The target is a bacterial thiol peroxidase: MLAERFGAVTFKGIPHTVLGSVLQVGDQAPDFVLHANDWRKVTLADTAGKVRLISVVPSLDTGICDAQTRRFNQEATSLGEDVVILTVSADLPYAQRRWCGAAGIDRVQTLSDHMDMNFGDAYGTHIRELRLEQRAIFVVDENDRVTYVAYVPEIAQHPDYDAALAAVRAAAGR

The starting nanobody, numbered sequentially like the target: EVQLVESGGGVVQPGGSLRLSCVASRITVSEVNMAWYRQTPGNQRDWLATIKKSGRLKYADSVKGRFTVSRDNAKNTVYLQMNSLRPEDTALYYCRDLKNDYWGQGTLVTVSS

Predicted complex (target, then binder):
Amino acid sequence: MLAERFGAVTFKGIPHTVLGSVLQVGDQAPDFVLHANDWRKVTLADTAGKVRLISVVPSLDTGICDAQTRRFNQEATSLGEDVVILTVSADLPYAQRRWCGAAGIDRVQTLSDHMDMNFGDAYGTHIRELRLEQRAIFVVDENDRVTYVAYVPEIAQHPDYDAALAAVRAAAGR
Amino acid sequence: EVQLVESGGGVVQPGGSLRLSCVASRITVSEVNMAWYRQTPGNQRDWLATIKKSGRLKYADSVKGRFTVSRDNAKNTVYLQMNSLRPEDTALYYCRDLKNDYWGQGTLVTVSS
């Protein structure tokens, strides 16, 4: 049964419903099936052996989502070779590919939840009324355990980038 | 052009031990993070262990205490010592260069009586 959490997120102050249960530190990270820009399927297991910074955005075409993705792309080299950065949104893979090309993004992997919102349902980020993702950050270690979670309560707010990056470094043993 | 060649697989009884080797060419194993994975038919590859260029070791919970990763820099080789093997350890075992994202071809381990 999929939880329905009215008011878990706001858009311009207007409450919306988020589907799925809230993840907590210590949880086993749920599985997902997302589409890369070339439509290849990507699952949690495909990233096995790396610490995952999962950056969830409503849409790459908005200013805050663009800033969030660029910040993590800039930090990618310093995080090391055992960290992978995944940016998840409900944008079509075509739109994500166009955005990556235009933005010069080459260090983060954009992944699409557009097909069925299975990531959003499992990670508790699916905004029912908009069919978009709530802004969130998850860090998942090599043993698939959630070690950091932040749900941003207003779509138009930035997450705490420094806290997220510190959590990634801690999970990677840095 | 990087080549990783795994060896040391074979058939072993439950409770037995094997040591797998991964010989690298055109990279230096001490300058990258190296990892071991395994794959059973119909499943995704499972991460088992990492030896970082710093020498720090990380293990999957499922193998911690039974498997040990190490390297010999003079031979440019990474090892996976597998002890107390169980039938569920039967898989194709791969090494991986995490920096350049290269994989070996795999070596088969079969644990059966």
């Amino acid at each position: 049964m999929l939880a329905e959490r009215f008011g878990a997120v706001t858009f311009k102050g207007i409450p919306h419903t988020v589907l799925g249960s809230v993840l907590q530190v210590g949880d086993q990270a749920p599985d997902f099936v997302l589409h890369a820009n070339d439509w290849r399927k990507v699952t949690l297991a495909d990233t096995a052996g790396k610490v995952r910074l999962i950056s969830v955005v409503p849409s790459l075409d908005t200013g805050i989502c663009d800033a969030q993705t660029r910040r993590f792309n800039q930090e990618a080299t310093s995080l090391g070779e055992d960290v992978v950065i995944l940016t998840v949104s409900a944008d079509l893979p075509y739109a994500q590919r166009r955005w990556c090309g235009a933005a010069g993004i080459d260090r983060v992997q954009t992944l699409s939840d557009h097909m069925d919102m299975n990531f959003g349902d499992a990670y508790g980020t699916h905004i029912r009324e908009l069919r978009l993702e709530q802004r969130a950050i998850f860090v998942v270690d090599e043993n698939d355990r959630v070690t950091y979670v932040a749900y941003v309560p207003e779509i138009a707010q930035h997450p705490d980038y420094d806290a997220a990056l510190a959590a990634v470094r801690a999970a990677a043993g840095r | 052009e990087v080549q990783l060649v795994e060896s040391g697989g074979g058939v072993v009884q439950p409770g037995g031990s094997l040591r797998l080797s991964c010989v690298a060419s055109r990279i230096t194993v001490s300058e990258v993070n190296m990892a071991w994975y395994r794959q059973t038919p119909g499943n995704q590859r499972d991460w088992l262990a990492t030896i970082k260029k710093s020498g720090r070791l990380k293990y999957a919970d499922s193998v911690k205490g039974r498997f040990t990763v190490s390297r010999d820099n003079a031979k440019n080789t990474v090892y996976l010592q597998m002890n107390s093997l169980r039938p569920e350890d039967t898989a194709l075992y791969y090494c991986r260069d995490l920096k350049n994202d290269y994989w070996g071809q795999g070596t088969l381990v079969t644990v059966s009586s």

All structures and binding effects described here are computed, not measured.

The first variant carries L98F in CDR3, and the modelled interface improves. The binder's Leu98 only grazes the target's Lys50, Glu81 and Asp82, whereas Phe98 rests against all three and Gly49. The broad ring probably covers this loop surface better. In CDR2, the binder's Lys52 also gains a salt bridge to the target's Glu142. This variant becomes the reference.

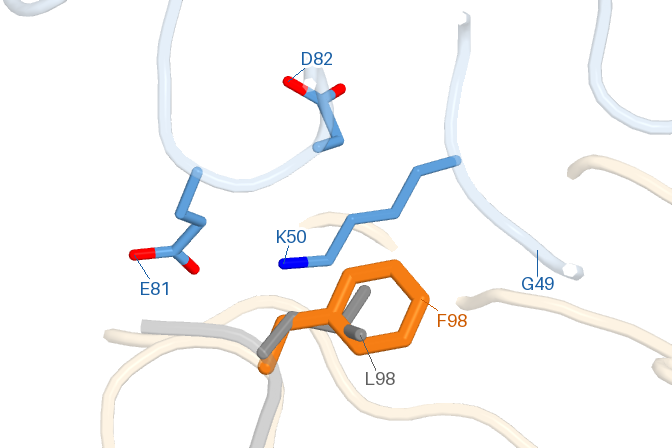
L98F beside the target's Gly49, Lys50, Glu81 and Asp82, with the old side chain gray, the new one orange and target residues blue. Dashes in these pictures mark polar contacts in a single prediction; the discussion ignores those that don't recur across predictions.

K52R is predicted to impair binding. Like the lysine, Arg52 pairs with the target's Asp82 and hydrogen-bonds to the backbone of Ala172, but the bridge to Glu142 disappears. Lysine's compact charged tip may fit between the acids better than a wide guanidinium group. The reference keeps Lys52.

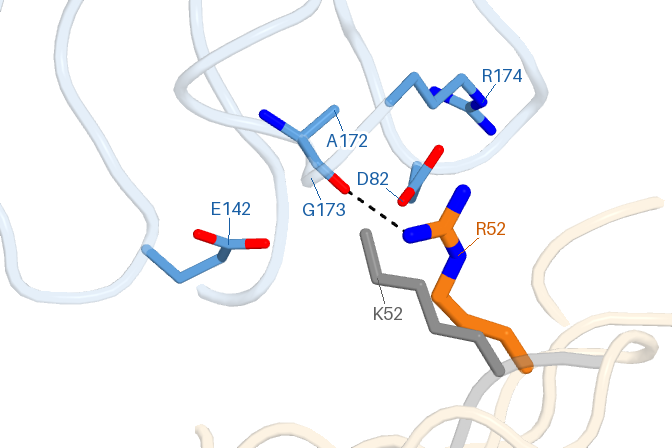
K52R with the target's Asp82, Glu142, Ala172 and Arg174.

With K58H/R96L, the modelled interaction gets much weaker. In the reference, Lys58 of CDR2 pairs with the target's Glu142 and bonds to the backbone of Ala171, while Arg96 of CDR3 sits near the like-charged target Lys50. Histidine is shorter than lysine and mostly neutral, so it may be unable to sustain that pairing. The variant cannot be placed reliably on the target, however, and neither substitution can be singled out.

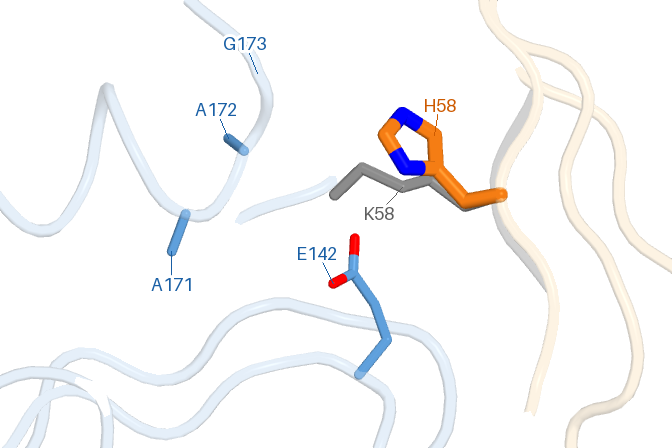
K58H laid onto the reference pose, near the target's Glu142, Ala171, Ala172 and Gly173.

Under K52G/R96T, the modelled interface deteriorates sharply. Glycine has no side chain to reach the target's Asp82 and Glu142, and threonine removes the positive charge near its Lys50. Any relief from repulsion is apparently insufficient, though no dependable binding pose emerges to show what happens.

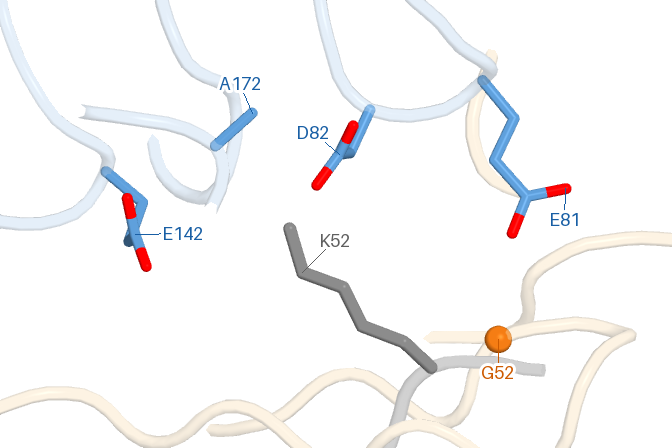
K52G with the target's Glu81, Asp82, Glu142 and Ala172.

K52V/F98Q is predicted to impair binding severely. The short, nonpolar Val52 makes no lasting contact with the target, and Gln98 trades the ring's broad contact for a hydrogen bond to the backbone of the target's Gly49. The binder's Lys58 picks up a salt bridge to Asp82, but this does not appear to offset the combined losses.

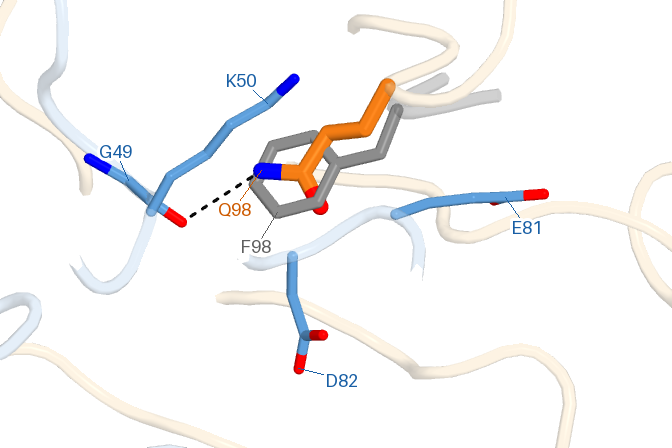
F98Q beside the target's Gly49, Lys50, Glu81 and Asp82.

For R96E/F98D, the modelled interaction is far weaker than the reference's. Glu96 could in principle attract the target's Lys50, but Asp98 puts a negative charge where the ring lay against its Glu81 and Asp82. Repulsion and lost packing are plausible causes, although the variant's placement is too uncertain to confirm them.

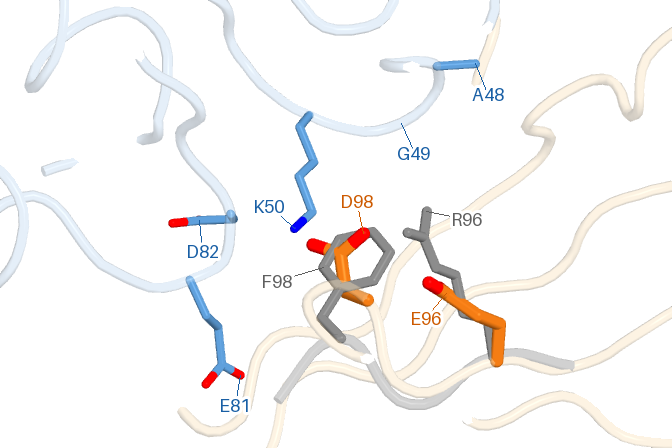
R96E/F98D laid onto the reference pose, near the target's Gly49, Lys50, Glu81 and Asp82.

When R56H is made in CDR2, the modelled interface deteriorates. Arg56 lies against Gly173, near the end of the target chain, and hydrogen-bonds to its backbone, while His56 only brushes it. Arginine's reach and hydrogen-bond donors seem to suit this exposed backbone.

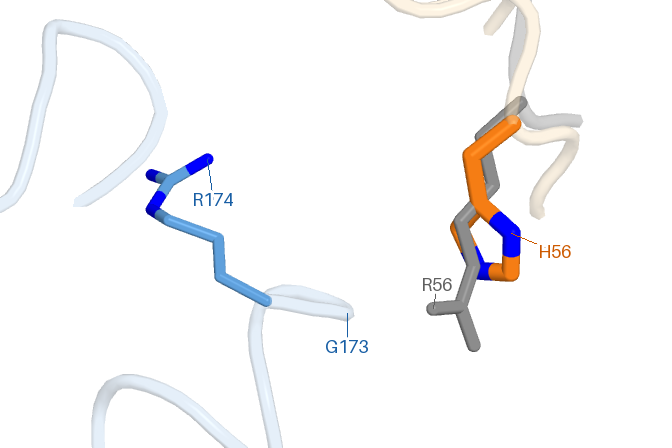
R56H beside the target's Gly173 and Arg174.

N33H/K52N makes the modelled interaction much weaker. In CDR1, His33 touches the target's Glu81 and Asp82 but loses the hydrogen bond that the backbone of Asn33 made to Glu81. Asn52, polar but short and uncharged, has no stable hold on the target. Either change could contribute, and the reference stands.

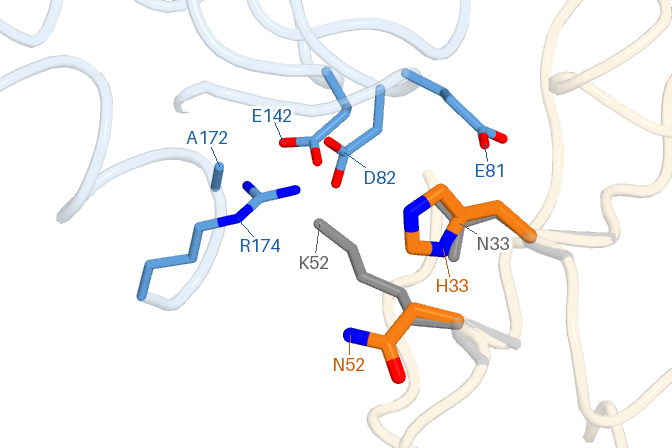
N33H/K52N with the target's Glu81, Asp82, Glu142 and Ala172.

The variant N33F/K99R is predicted to impair binding. Locally it looks attractive: Phe33 keeps the backbone bond to the target's Glu81 and extends to Asp82, and Arg99 in CDR3 adds a salt bridge to Glu81. Elsewhere, though, the binder's Lys52 loses Glu142, and its Tyr59 and Asp61 lose hydrogen bonds to the target's Asn143. The bulkier pair may shift the binder, gaining on one side at the other's expense.

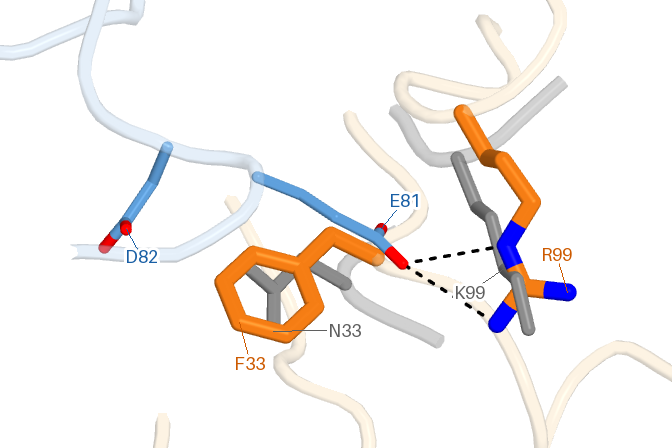
N33F/K99R beside the target's Glu81 and Asp82.

With K99T alone, the modelled interface deteriorates greatly. Lys99 lies along the target's Glu81, whereas Thr99 hydrogen-bonds to it. Meanwhile the binder's Phe98 loses its packing against Glu81, Tyr37 its packing against Ala48, and Lys52 its bridge to Glu142. Lysine's length and charge may help seat the binder in a way the new bond cannot.

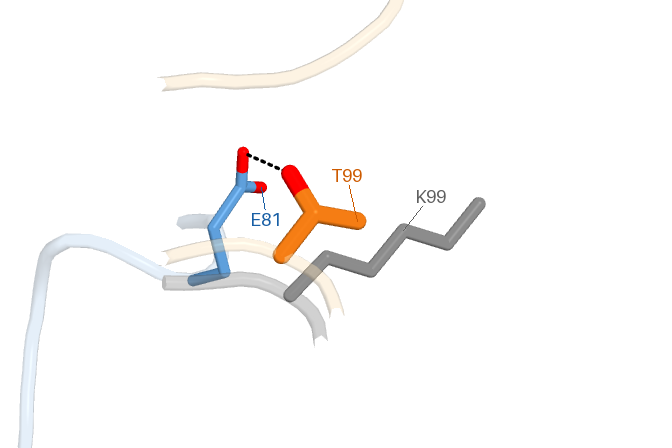
K99T beside the target's Glu81.

R56K/F98L yields a weaker modelled interaction. Lys56 retains the charge but loses the backbone bond to the target's Gly173, which it scarcely reaches. Leu98 returns to glancing contact, and the binder's Lys52 again lacks its bridge to Glu142. Since this reverses the first substitution, position 98 could explain the result, leaving the cost of Lys56 uncertain.

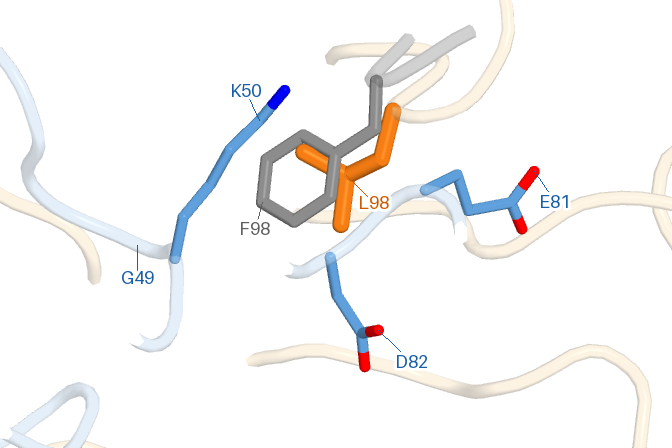
F98L beside the target's Gly49, Lys50, Glu81 and Asp82.

V32T/K58R is predicted to improve binding. In CDR1, Val32 hardly meets the target's Glu81, but the similarly sized Thr32 brings a hydroxyl that hydrogen-bonds to it. Arg58 preserves the salt bridge to Glu142 and bonds to the backbone of Ala172 as well as Ala171, as suits a guanidinium group at the end of a target helix. The benefit cannot be divided between the substitutions, and both pass into the new reference.

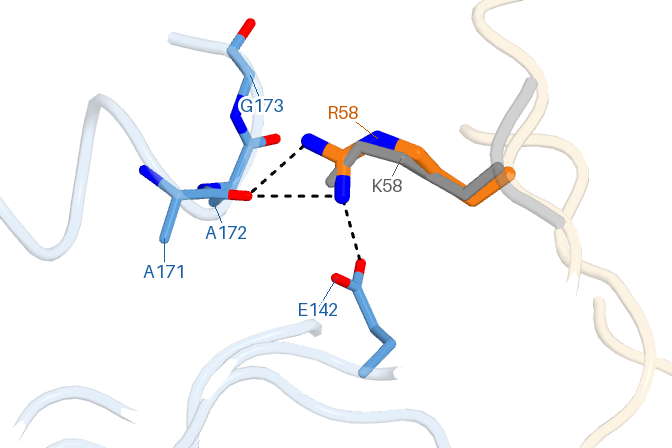
K58R with the target's Glu142, Ala171, Ala172 and Gly173.

Against this reference, R96Y/F98L makes the modelled interface deteriorate steeply. Tyr96 removes the like charge near the target's Lys50 but finds no consistent partner, and Leu98 keeps only Asp82 of the surface the ring covered. The drop exceeds those seen earlier with leucine at 98, hinting that Arg96 has a role its contacts do not explain.

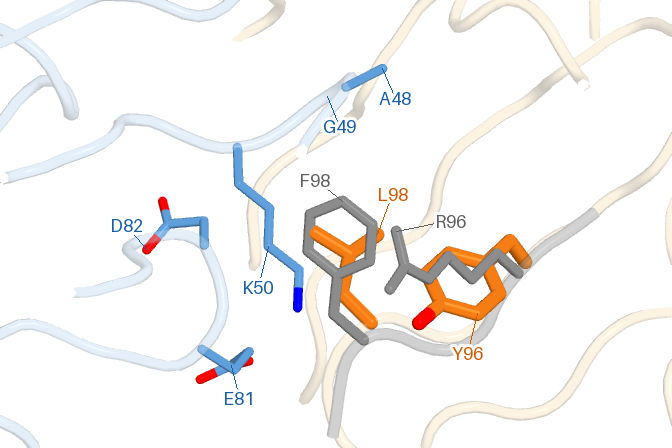
R96Y/F98L near the target's Gly49, Lys50, Glu81 and Asp82.

With N33K/K52I, the modelled interaction gets far weaker. Lys33 might be expected to suit the target's Glu81, but Ile52 can supply neither the salt bridge to Asp82 nor the side-chain bond to Ala172. A positive charge at 33 may be no substitute for one at 52, though the pose is too uncertain to tell.

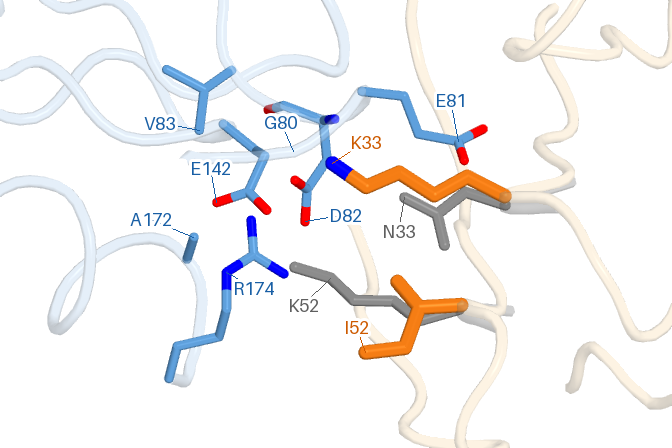
N33K/K52I laid onto the reference pose, near the target's Glu81, Asp82, Glu142 and Ala172.

K52L/F98I is predicted to impair binding heavily. Leucine removes the charge facing the target's Asp82, while isoleucine puts a smaller, branched group in place of the ring over Lys50, Glu81 and Asp82. No trustworthy arrangement of the complex results, so the individual effects remain unresolved.

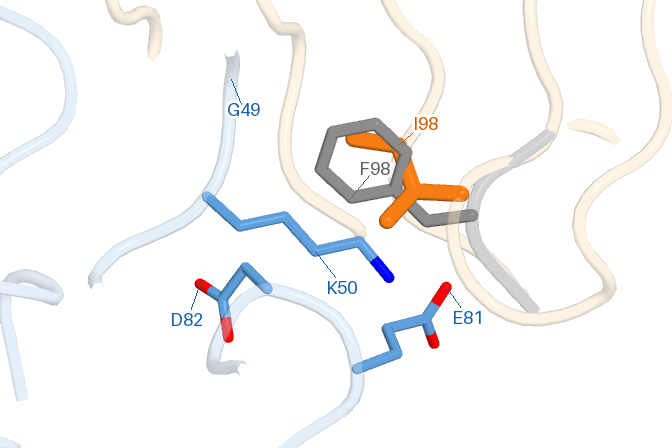
F98I laid onto the reference pose, beside the target's Gly49, Lys50, Glu81 and Asp82.

The modelled interface deteriorates markedly with T32L/F98N. Leu32 has no hydroxyl and merely skims the target's Glu81. Asn98 forms a backbone hydrogen bond with the target's Lys50 but gives up the ring's packing. As with glutamine, a polar contact at 98 seems a poor exchange, although the lost bond at 32 may also matter.

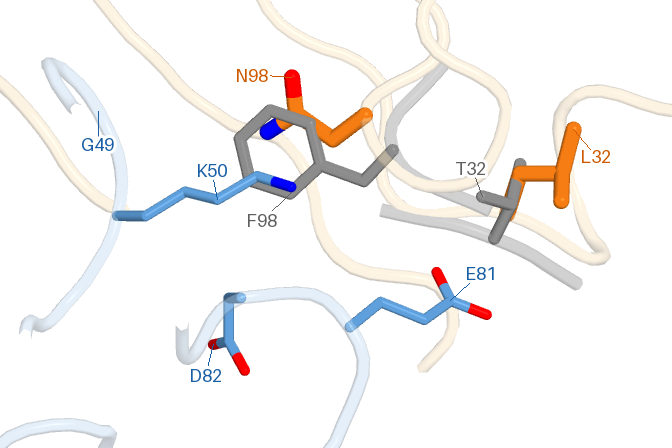
T32L/F98N near the target's Gly49, Lys50, Glu81 and Asp82.

With N33S/Y59M, the modelled interaction gets stronger. Ser33 keeps the backbone bond and close contact with the target's Glu81 and adds a bond through its hydroxyl. Met59 in CDR2 holds the target's Asn143 through its backbone, just as tyrosine did, so the contacts reveal no benefit from that side chain. The binder's Lys52 and Arg58 settle against Asp82 and Glu142 respectively, and Arg56 bonds to the backbone of Ala172, while Arg58 releases Ala171. Serine offers the more visible explanation, but it is not tested alone, and both substitutions are kept.

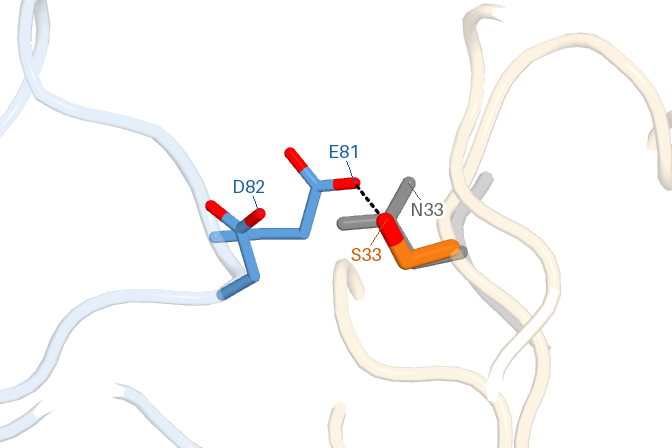
N33S beside the target's Glu81 and Asp82.

This variant is the best overall. It carries V32T/N33S/K58R/Y59M/L98F and is predicted to bind much more strongly than the starting nanobody, with a confidently modelled interface.

The final sequence: EVQLVESGGGVVQPGGSLRLSCVASRITVSETSMAWYRQTPGNQRDWLATIKKSGRLRMADSVKGRFTVSRDNAKNTVYLQMNSLRPEDTALYYCRDFKNDYWGQGTLVTVSS

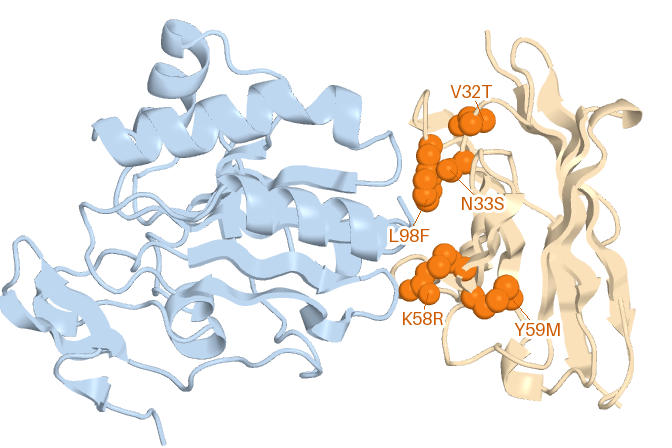
The whole final complex, with the target pale blue, the binder pale orange and side chains that differ from the start as orange spheres.

For this target, the predictions favor long, positive CDR2 side chains facing its acidic residues and the backbone near its C-terminus. Lys52 bridges the target's Asp82 and Glu142, and every variant replacing it fares worse, even with arginine. Arg58 pairs with Asp141 and Glu142, and Arg56 reaches Ala172 and Gly173.

Over the target's Gly49, Lys50, Glu81 and Asp82, the predictions favor the aromatic Phe98 over the aliphatic, polar and acidic alternatives tried. Beside Glu81 they lean toward small hydroxyl-bearing residues at binder positions 32 and 33, although each arrives with a partner substitution and the Thr32 bond is not evident in the final model. The unchanged framework supplies further support: Tyr37 and Trp47 meet the target's Ala48, Gln44 bonds to Asp46, and Asp61 joins the backbone of position 59 in holding Asn143.

The predictions argue against removing the charge at 52, shortening 56 or 99, or giving up the ring at 98, and larger residues at 33 appear only in poorer variants. Arg96 is best left in place despite its like-charged neighbor, since all variants replacing it fare far worse, though none changes it alone. A new hydrogen bond or salt bridge seems to pay off only when the rest of the interface stays largely in place.